# Editing a nanobody against a bacterial isomerase

Our target was 5-carboxymethyl-2-hydroxymuconate Delta-isomerase from Pseudomonas aeruginosa.

Target sequence: MPHLVIEATANLRLETSPGELLEQANAALFASGQFGEADIKSRFVTLEAYRQGTAAVERAYLHACLSILDGRDAATRQALGESLCEVLAGAVAGGGEEGVQVSGGEEGVQV

Starting nanobody, numbered sequentially along the chain: EVQLLESGGGLVQAGDSLRLSCAASGRTSRLKQVGWFRQAPGKEREFVAAINLKDGTTYYADSVKGRFTISRDNAKNTVYLQMNSLKPEDTAIYYCAAALFPSTRYYYLERVYLYWGQGTQVTVSS

Modelled complex:
């Protein structure tokens, strides 16, 4: 069952609300043809404690982790990640970074 | 909550031009991509063209590339399809469709598009 977690630093500026972003992300995942519409589950988490790099500057970032069942090849996982990246890039107002990770066979664990 | 209305269809001669319009109303700020599809009698609906509303990137089916141009006017919430050098095989009902997200991989797939207009008839006589 696909699970999407979008985590964003509290200082990140978004052009869309978190709810609208999740709607867009679910629509992109559904468009891939990989999942049943009702099976796609996503959530948005605001990070209260975060750090990017070692410089004494304020930075913002957003990361998405998609966890899916095994049985899909690397090309399929890459396509899912690229589609999610397009959604996230359209939602970030600037000054932030975004990343997308797609994991198979396990709950999405990020480093 | 979003409505799409196509206009500009009609009967023309082969070689003529037409411009279709797709006017969006309602909560249009959610729309990120607009596409045109067409369905000829007895055939399945097929992709014609699409445009990313934010950055203006365009996509075309091979059958219309070089003859059709998709464009936008975001201030008017309107997307246009300029159809030049029309052929009898361009005869179809043309549908405007809108998506909540941009897609460089899936722009031609109907399931990408959540909102659809009612269609406008284009007939090209020889």
């Amino acid at each position: 069952m696909p699970h999407l977690v979008i985590e964003a630093t509290a200082n990140l500026r978004l052009e869309t609300s978190p709810g609208e972003l999740l709607e867009q992300a679910n629509a992109a995942l559904f468009a891939s043809g990989q999942f049943g519409e009702a099976d796609i589950k996503s959530r948005f988490v605001t990070l209260e404690a975060y750090r990017q790099g070692t410089a004494a500057v304020e930075r913002a970032y957003l990361h998405a982790c998609l966890s899916i069942l095994d049985g899909r090849d690397a090309a399929t996982r890459q396509a899912l990640g690229e589609s999610l990246c397009e959604v996230l890039a359209g939602a970030v107002a600037g000054g932030g970074e975004e990343g997308v990770q797609v994991s198979g066979g396990e709950e999405g664990v990020q480093v | 909550e979003v409505q799409l209305l196509e206009s500009g269809g009609g009967l023309v001669q082969a070689g003529d031009s037409l411009r279709l319009s797709c006017a969006a109303s309602g909560r249009t700020s959610r729309l990120k991509q607009v596409g045109w599809f067409r369905q000829a009698p007895g055939k399945e609906r097929e992709f014609v063209a699409a445009i990313n509303l934010k950055d203006g990137t365009t996509y075309y089916a091979d059958s219309v590339k070089g003859r059709f141009t998709i464009s936008r006017d975001n201030a008017k919430n309107t997307v246009y399809l300029q159809m030049n050098s029309l052929k009898p095989e361009d005869t179809a009902i043309y549908y405007c469709a809108a998506a909540l997200f941009p897609s460089t991989r899936y722009y031609y797939l109907e399931r990408v598009y959540l909102y659809w207009g009612q269609g406008t008839q284009v007939t090209v006589s020889s």

Every structure and effect you will meet here came from a model's assessment of a predicted complex, and none was measured.

## Y to N at position 106

Let's begin in the binder's CDR3, where Y106 rested against target A31 and S32. Changing it to N had a negative predicted effect. N106 only grazed target S83, although binder R111 picked up target G33. The small amide probably could not cover the surface that the ring had.

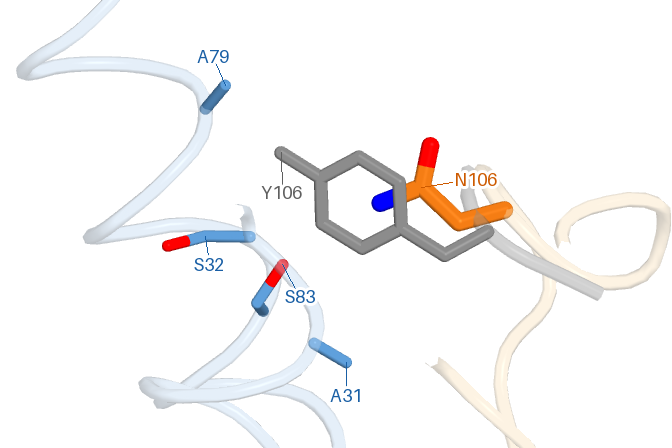
Y to N at position 106 near target A31, S32, A79 and S83, with the old side chain gray, the new one orange and target residues blue. In every panel, a dashed line is a polar contact in that particular model; the discussion ignores those that don't recur across predictions.

## T to P at position 104

Binder T104 lay against target E86 and hydrogen-bonded to it through both backbone and side chain. With P there, the variant underperformed the parent in silico. The packing survived, but the hydrogen bonds did not, likely because proline has neither a backbone NH nor a hydroxyl.

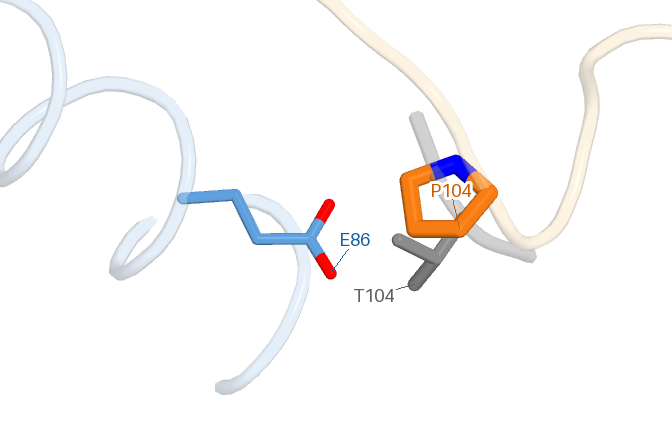
T to P at position 104, beside target E86.

## T to S at position 104

What about S in place of that same threonine on target E86? The edit was predicted to be neutral, and the parent stayed. Serine gave up the packing but kept both hydrogen bonds, suggesting that the hydroxyl mattered more than the methyl.

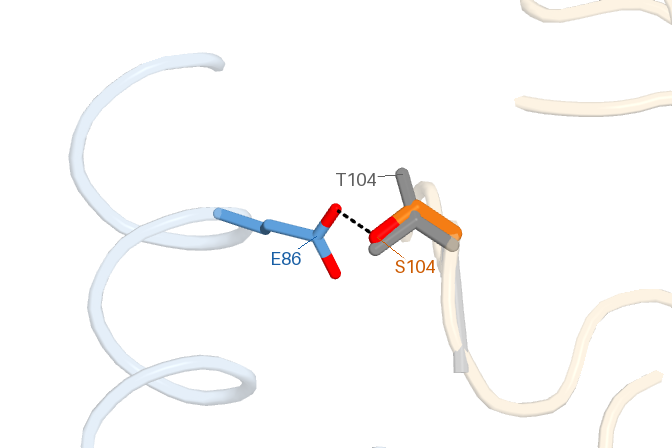
T to S at position 104, with target E86.

## T to N at position 104

Next, N replaced the threonine and its grip on target E86. This variant scored below the parent. N104 made a side-chain hydrogen bond but lost the backbone one and the packing. Perhaps the longer side chain could not satisfy both bonds at once.

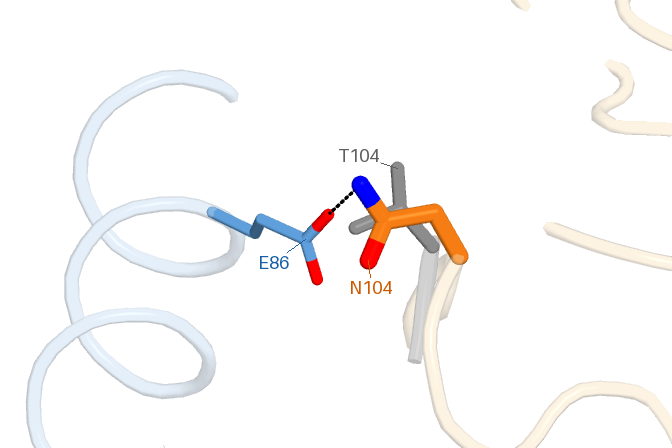
T to N at position 104, next to target E86.

## P to A at position 102 and R to K at position 105

Binder P102 only brushed target E86, while R105 leaned on target A79 and formed a salt bridge with E82. With A and K in their places, the variant scored level with the parent and was set aside. The contacts were unchanged, lysine apparently doing arginine's job.

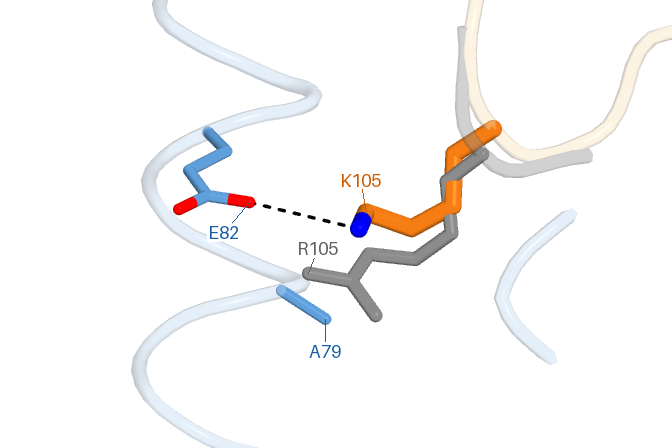
R to K at position 105, with target A79 and E82.

## N to K at position 52

Over in CDR2, binder N52 had no lasting contact with the target. Changing it to K gave a variant expected to be a stronger binder, and this became the parent. K52 formed a salt bridge with target E86, while packing against that glutamate passed from binder T104 to P102. The likely gain was a new charge pair from a previously idle position.

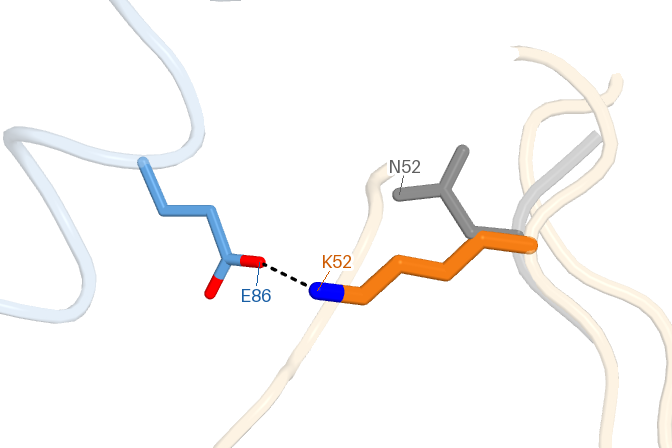
N to K at position 52, with target E86.

## Y to E at position 106

Back at binder Y106, which covered target A31 and S32, the replacement was E. It was predicted to be deleterious. Glutamate hardly reached either residue, and elsewhere the salt bridge to target E20 passed from binder R27 to K32. Losing the ring probably hurt, and a negative charge may have been unwelcome on this acidic target.

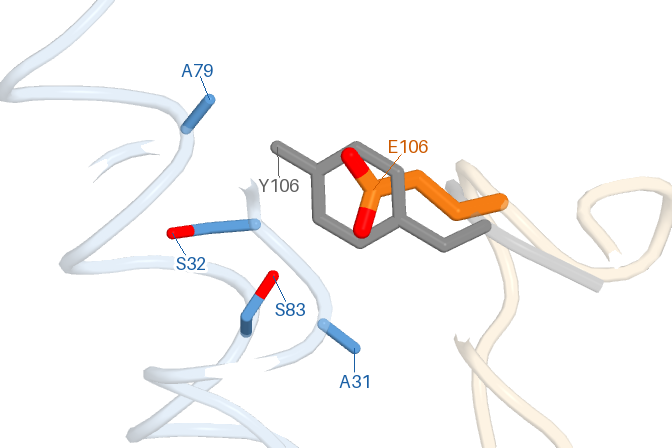
Y to E at position 106, near target A31, S32, A79 and S83.

## F to L at position 101 and V to M at position 112

Binder F101 sat on target A27, A28, A31 and V87, and binder V112 just skimmed A31. With L and M respectively, the variant scored far below the parent.

L101 touched target Q24, A28 and V87, M112 settled on A31, and binder P102 lost its packing on E86. Leucine may have filled the hydrophobic patch less well than a flat ring, but we cannot separate the two edits.

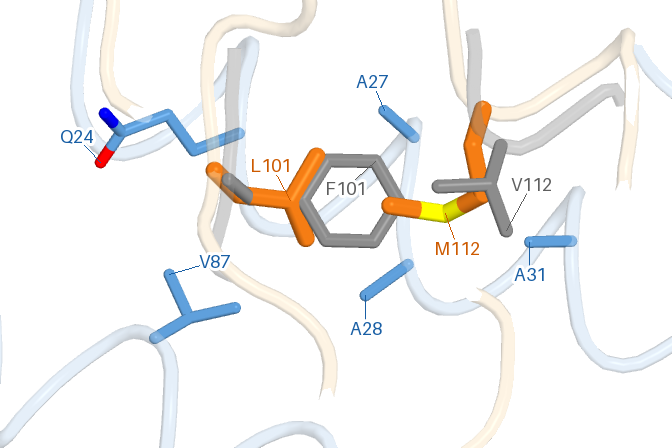
F to L at position 101 and V to M at position 112, with target Q24, A27, A28, A31 and V87.

## Y to I at position 106 and R to I at position 111

Binder Y106 covered target A31 and S32, while R111 lay on target F30 and A31 and hydrogen-bonded to the A31 backbone. Both became I, and the predicted effect was strongly negative.

The nanobody adopted a different pose, with I106 on target A28, and I111 against E23 and bonded through its backbone to Q24. The original pair may have anchored the binder, though neither edit alone can be blamed.

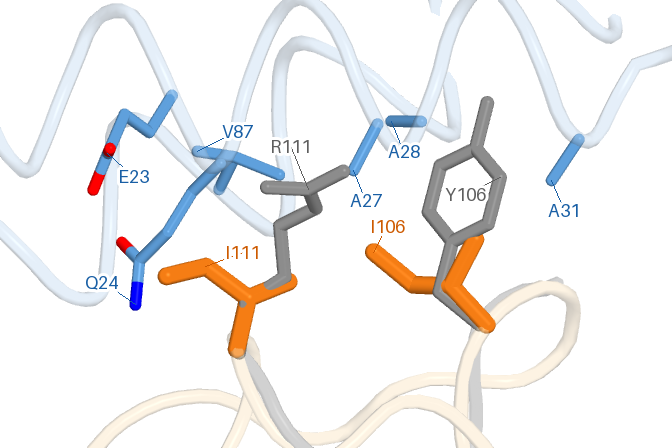
R to I at position 111 and Y to I at position 106, with the old binder laid onto the new pose, near target E23, Q24, A27, A28, A31 and V87.

## P to A at position 102 and R to L at position 105

In this parent, binder P102 pressed on target E86, and R105 contacted target A79 and paired with E82. The variant carrying A and L outperformed it in silico, so both edits went forward.

A102 scarcely met E86, and L105 traded the salt bridge for packing on A79 and S83. A nonpolar side chain may have suited that helix surface better than an exposed charge pair. However, the earlier A102 variant had a different parent, so leucine's share was never isolated.

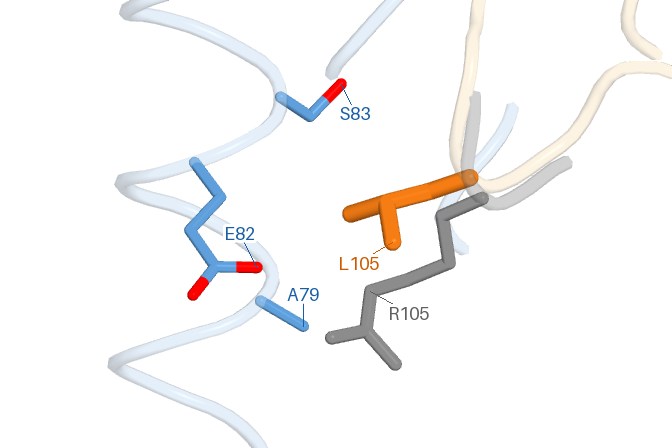
R to L at position 105, with target A79, E82 and S83.

## K to T at position 32

Now to CDR1, where binder K32 made only a glancing contact with target Q24. With T there, the variant was expected to be a weaker binder. Threonine touched Q24 just as lightly, so the contacts did not explain the result.

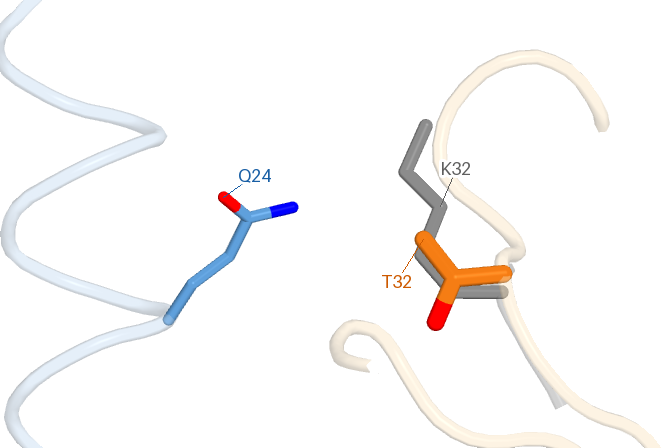
K to T at position 32, near target Q24.

## L to I at position 100

Binder L100 lay against target E23, and its backbone hydrogen-bonded to Q24. The edit to I was predicted to be beneficial and gave us a new parent. Isoleucine kept both interactions and added packing on Q24, so branching closer to the backbone seemed to fit this helix more snugly.

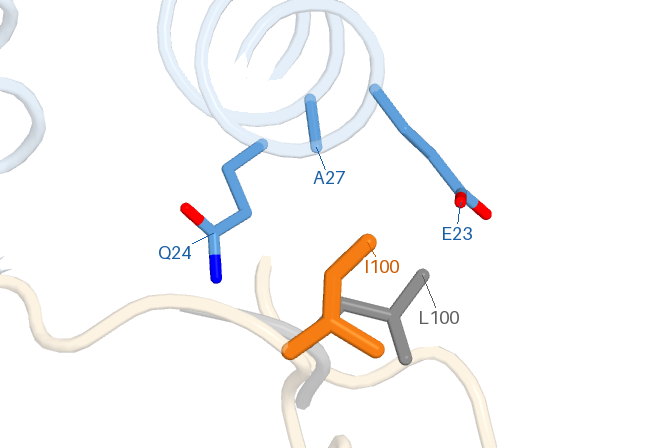
L to I at position 100, with target E23, Q24 and A27.

## F to Y at position 101

By now, binder F101 rested on target A27, A28 and V87. Changing it to Y produced a variant that underperformed in silico. Yet Y101 kept those contacts, added target Q24 and hydrogen-bonded to the A27 backbone. The contacts gave no clear reason, though burying a hydroxyl may have cost more than the bond returned.

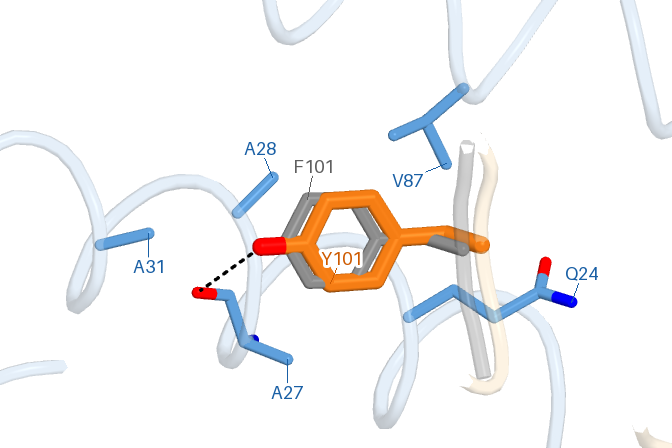
F to Y at position 101, with target Q24, A27, A28, A31 and V87.

## Y to W at position 106

Here W replaced binder Y106, still seated on target A31 and S32. The predicted effect was neutral, and tyrosine stayed. Tryptophan kept both contacts and reached target A79 and S83, so there seemed to be room for a larger ring but no reward.

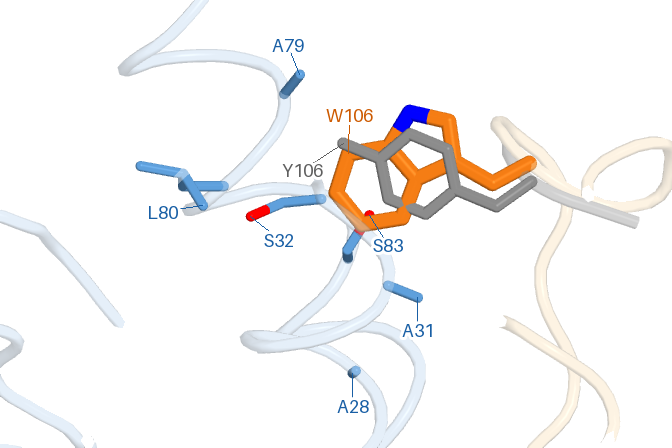
Y to W at position 106, with target A28, A31, S32, A79, L80 and S83.

## Y to F at position 106

And if that tyrosine on target A31 and S32 became F? The variant scored on a par with the parent, which was retained. F106 packed only against S32. Taken with the other edits here, this suggested that a ring mattered and its hydroxyl did not.

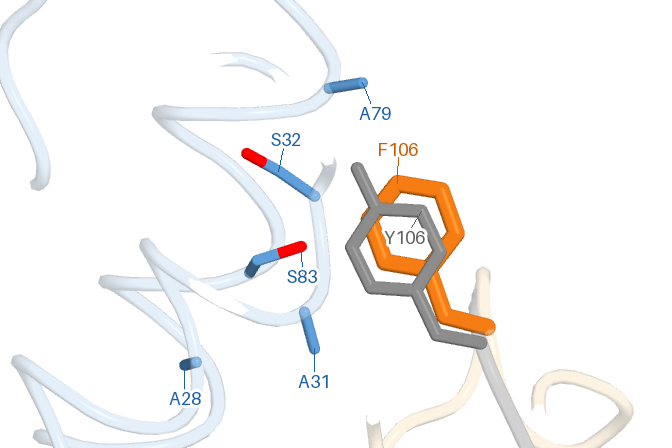
Y to F at position 106, with target A28, A31, S32, A79 and S83.

## T to R at position 104 and L to F at position 105

Binder T104 held its hydrogen bonds to target E86, and L105 now rested on A79 alone. Changing them to R and F was predicted to be deleterious.

R104 formed a salt bridge with target E82, packed on E86 and kept the backbone bond, while F105 touched A79 and E82. The lost hydroxyl bond or the added bulk could have been responsible, and either edit might have borne the cost.

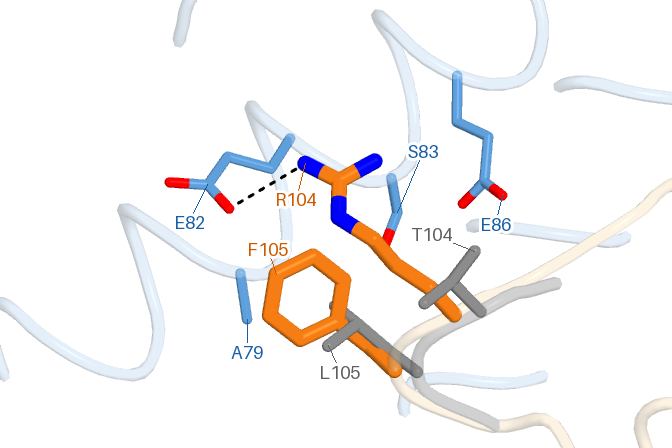
T to R at position 104 and L to F at position 105, with target A79, E82, S83 and E86.

## What this target wants

The best design carried N to K at position 52, L to I at position 100, P to A at position 102 and R to L at position 105. It scored far above the starting nanobody, with a confidently predicted interface.

Final sequence: EVQLLESGGGLVQAGDSLRLSCAASGRTSRLKQVGWFRQAPGKEREFVAAIKLKDGTTYYADSVKGRFTISRDNAKNTVYLQMNSLKPEDTAIYYCAAAIFASTLYYYLERVYLYWGQGTQVTVSS

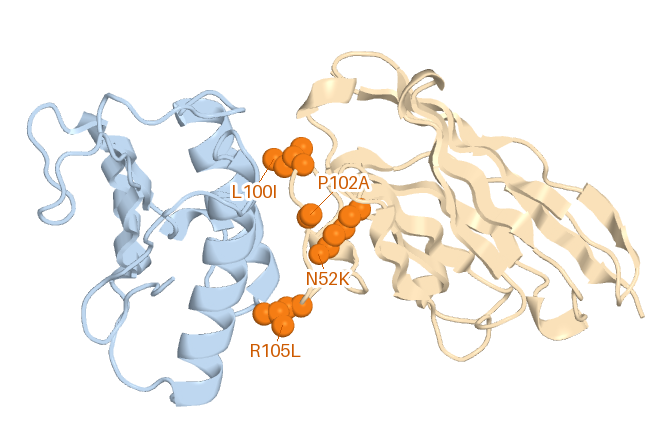
The final complex, with the target pale blue, the binder pale orange and side chains that differ from the start as orange spheres.

So what did the predictions favor? At the center, they favored hydrophobic binder side chains against the target's helices: I100 on E23 and Q24, F101 on A27, A28 and V87, and, less certainly, L105 on A79. Position 106 preferred an aromatic ring near target S32, and position 104 a small hydroxyl residue that could bond to target E86 through both backbone and side chain.

Around that center, positive charges met the target's glutamates: binder K52 with E86, R30 with E23 and K54 with E15. Binder R111 held target F30 and A31 through packing and bonds to their backbone. Of these, only K52 was tested by a lone edit.

The predictions argued against N or E at binder position 106, P or N at 104, Y at 101 and T at 32. The largest losses came from paired edits that removed F101 and V112, or Y106 and R111. And extra contacts were no guarantee of stronger predicted binding.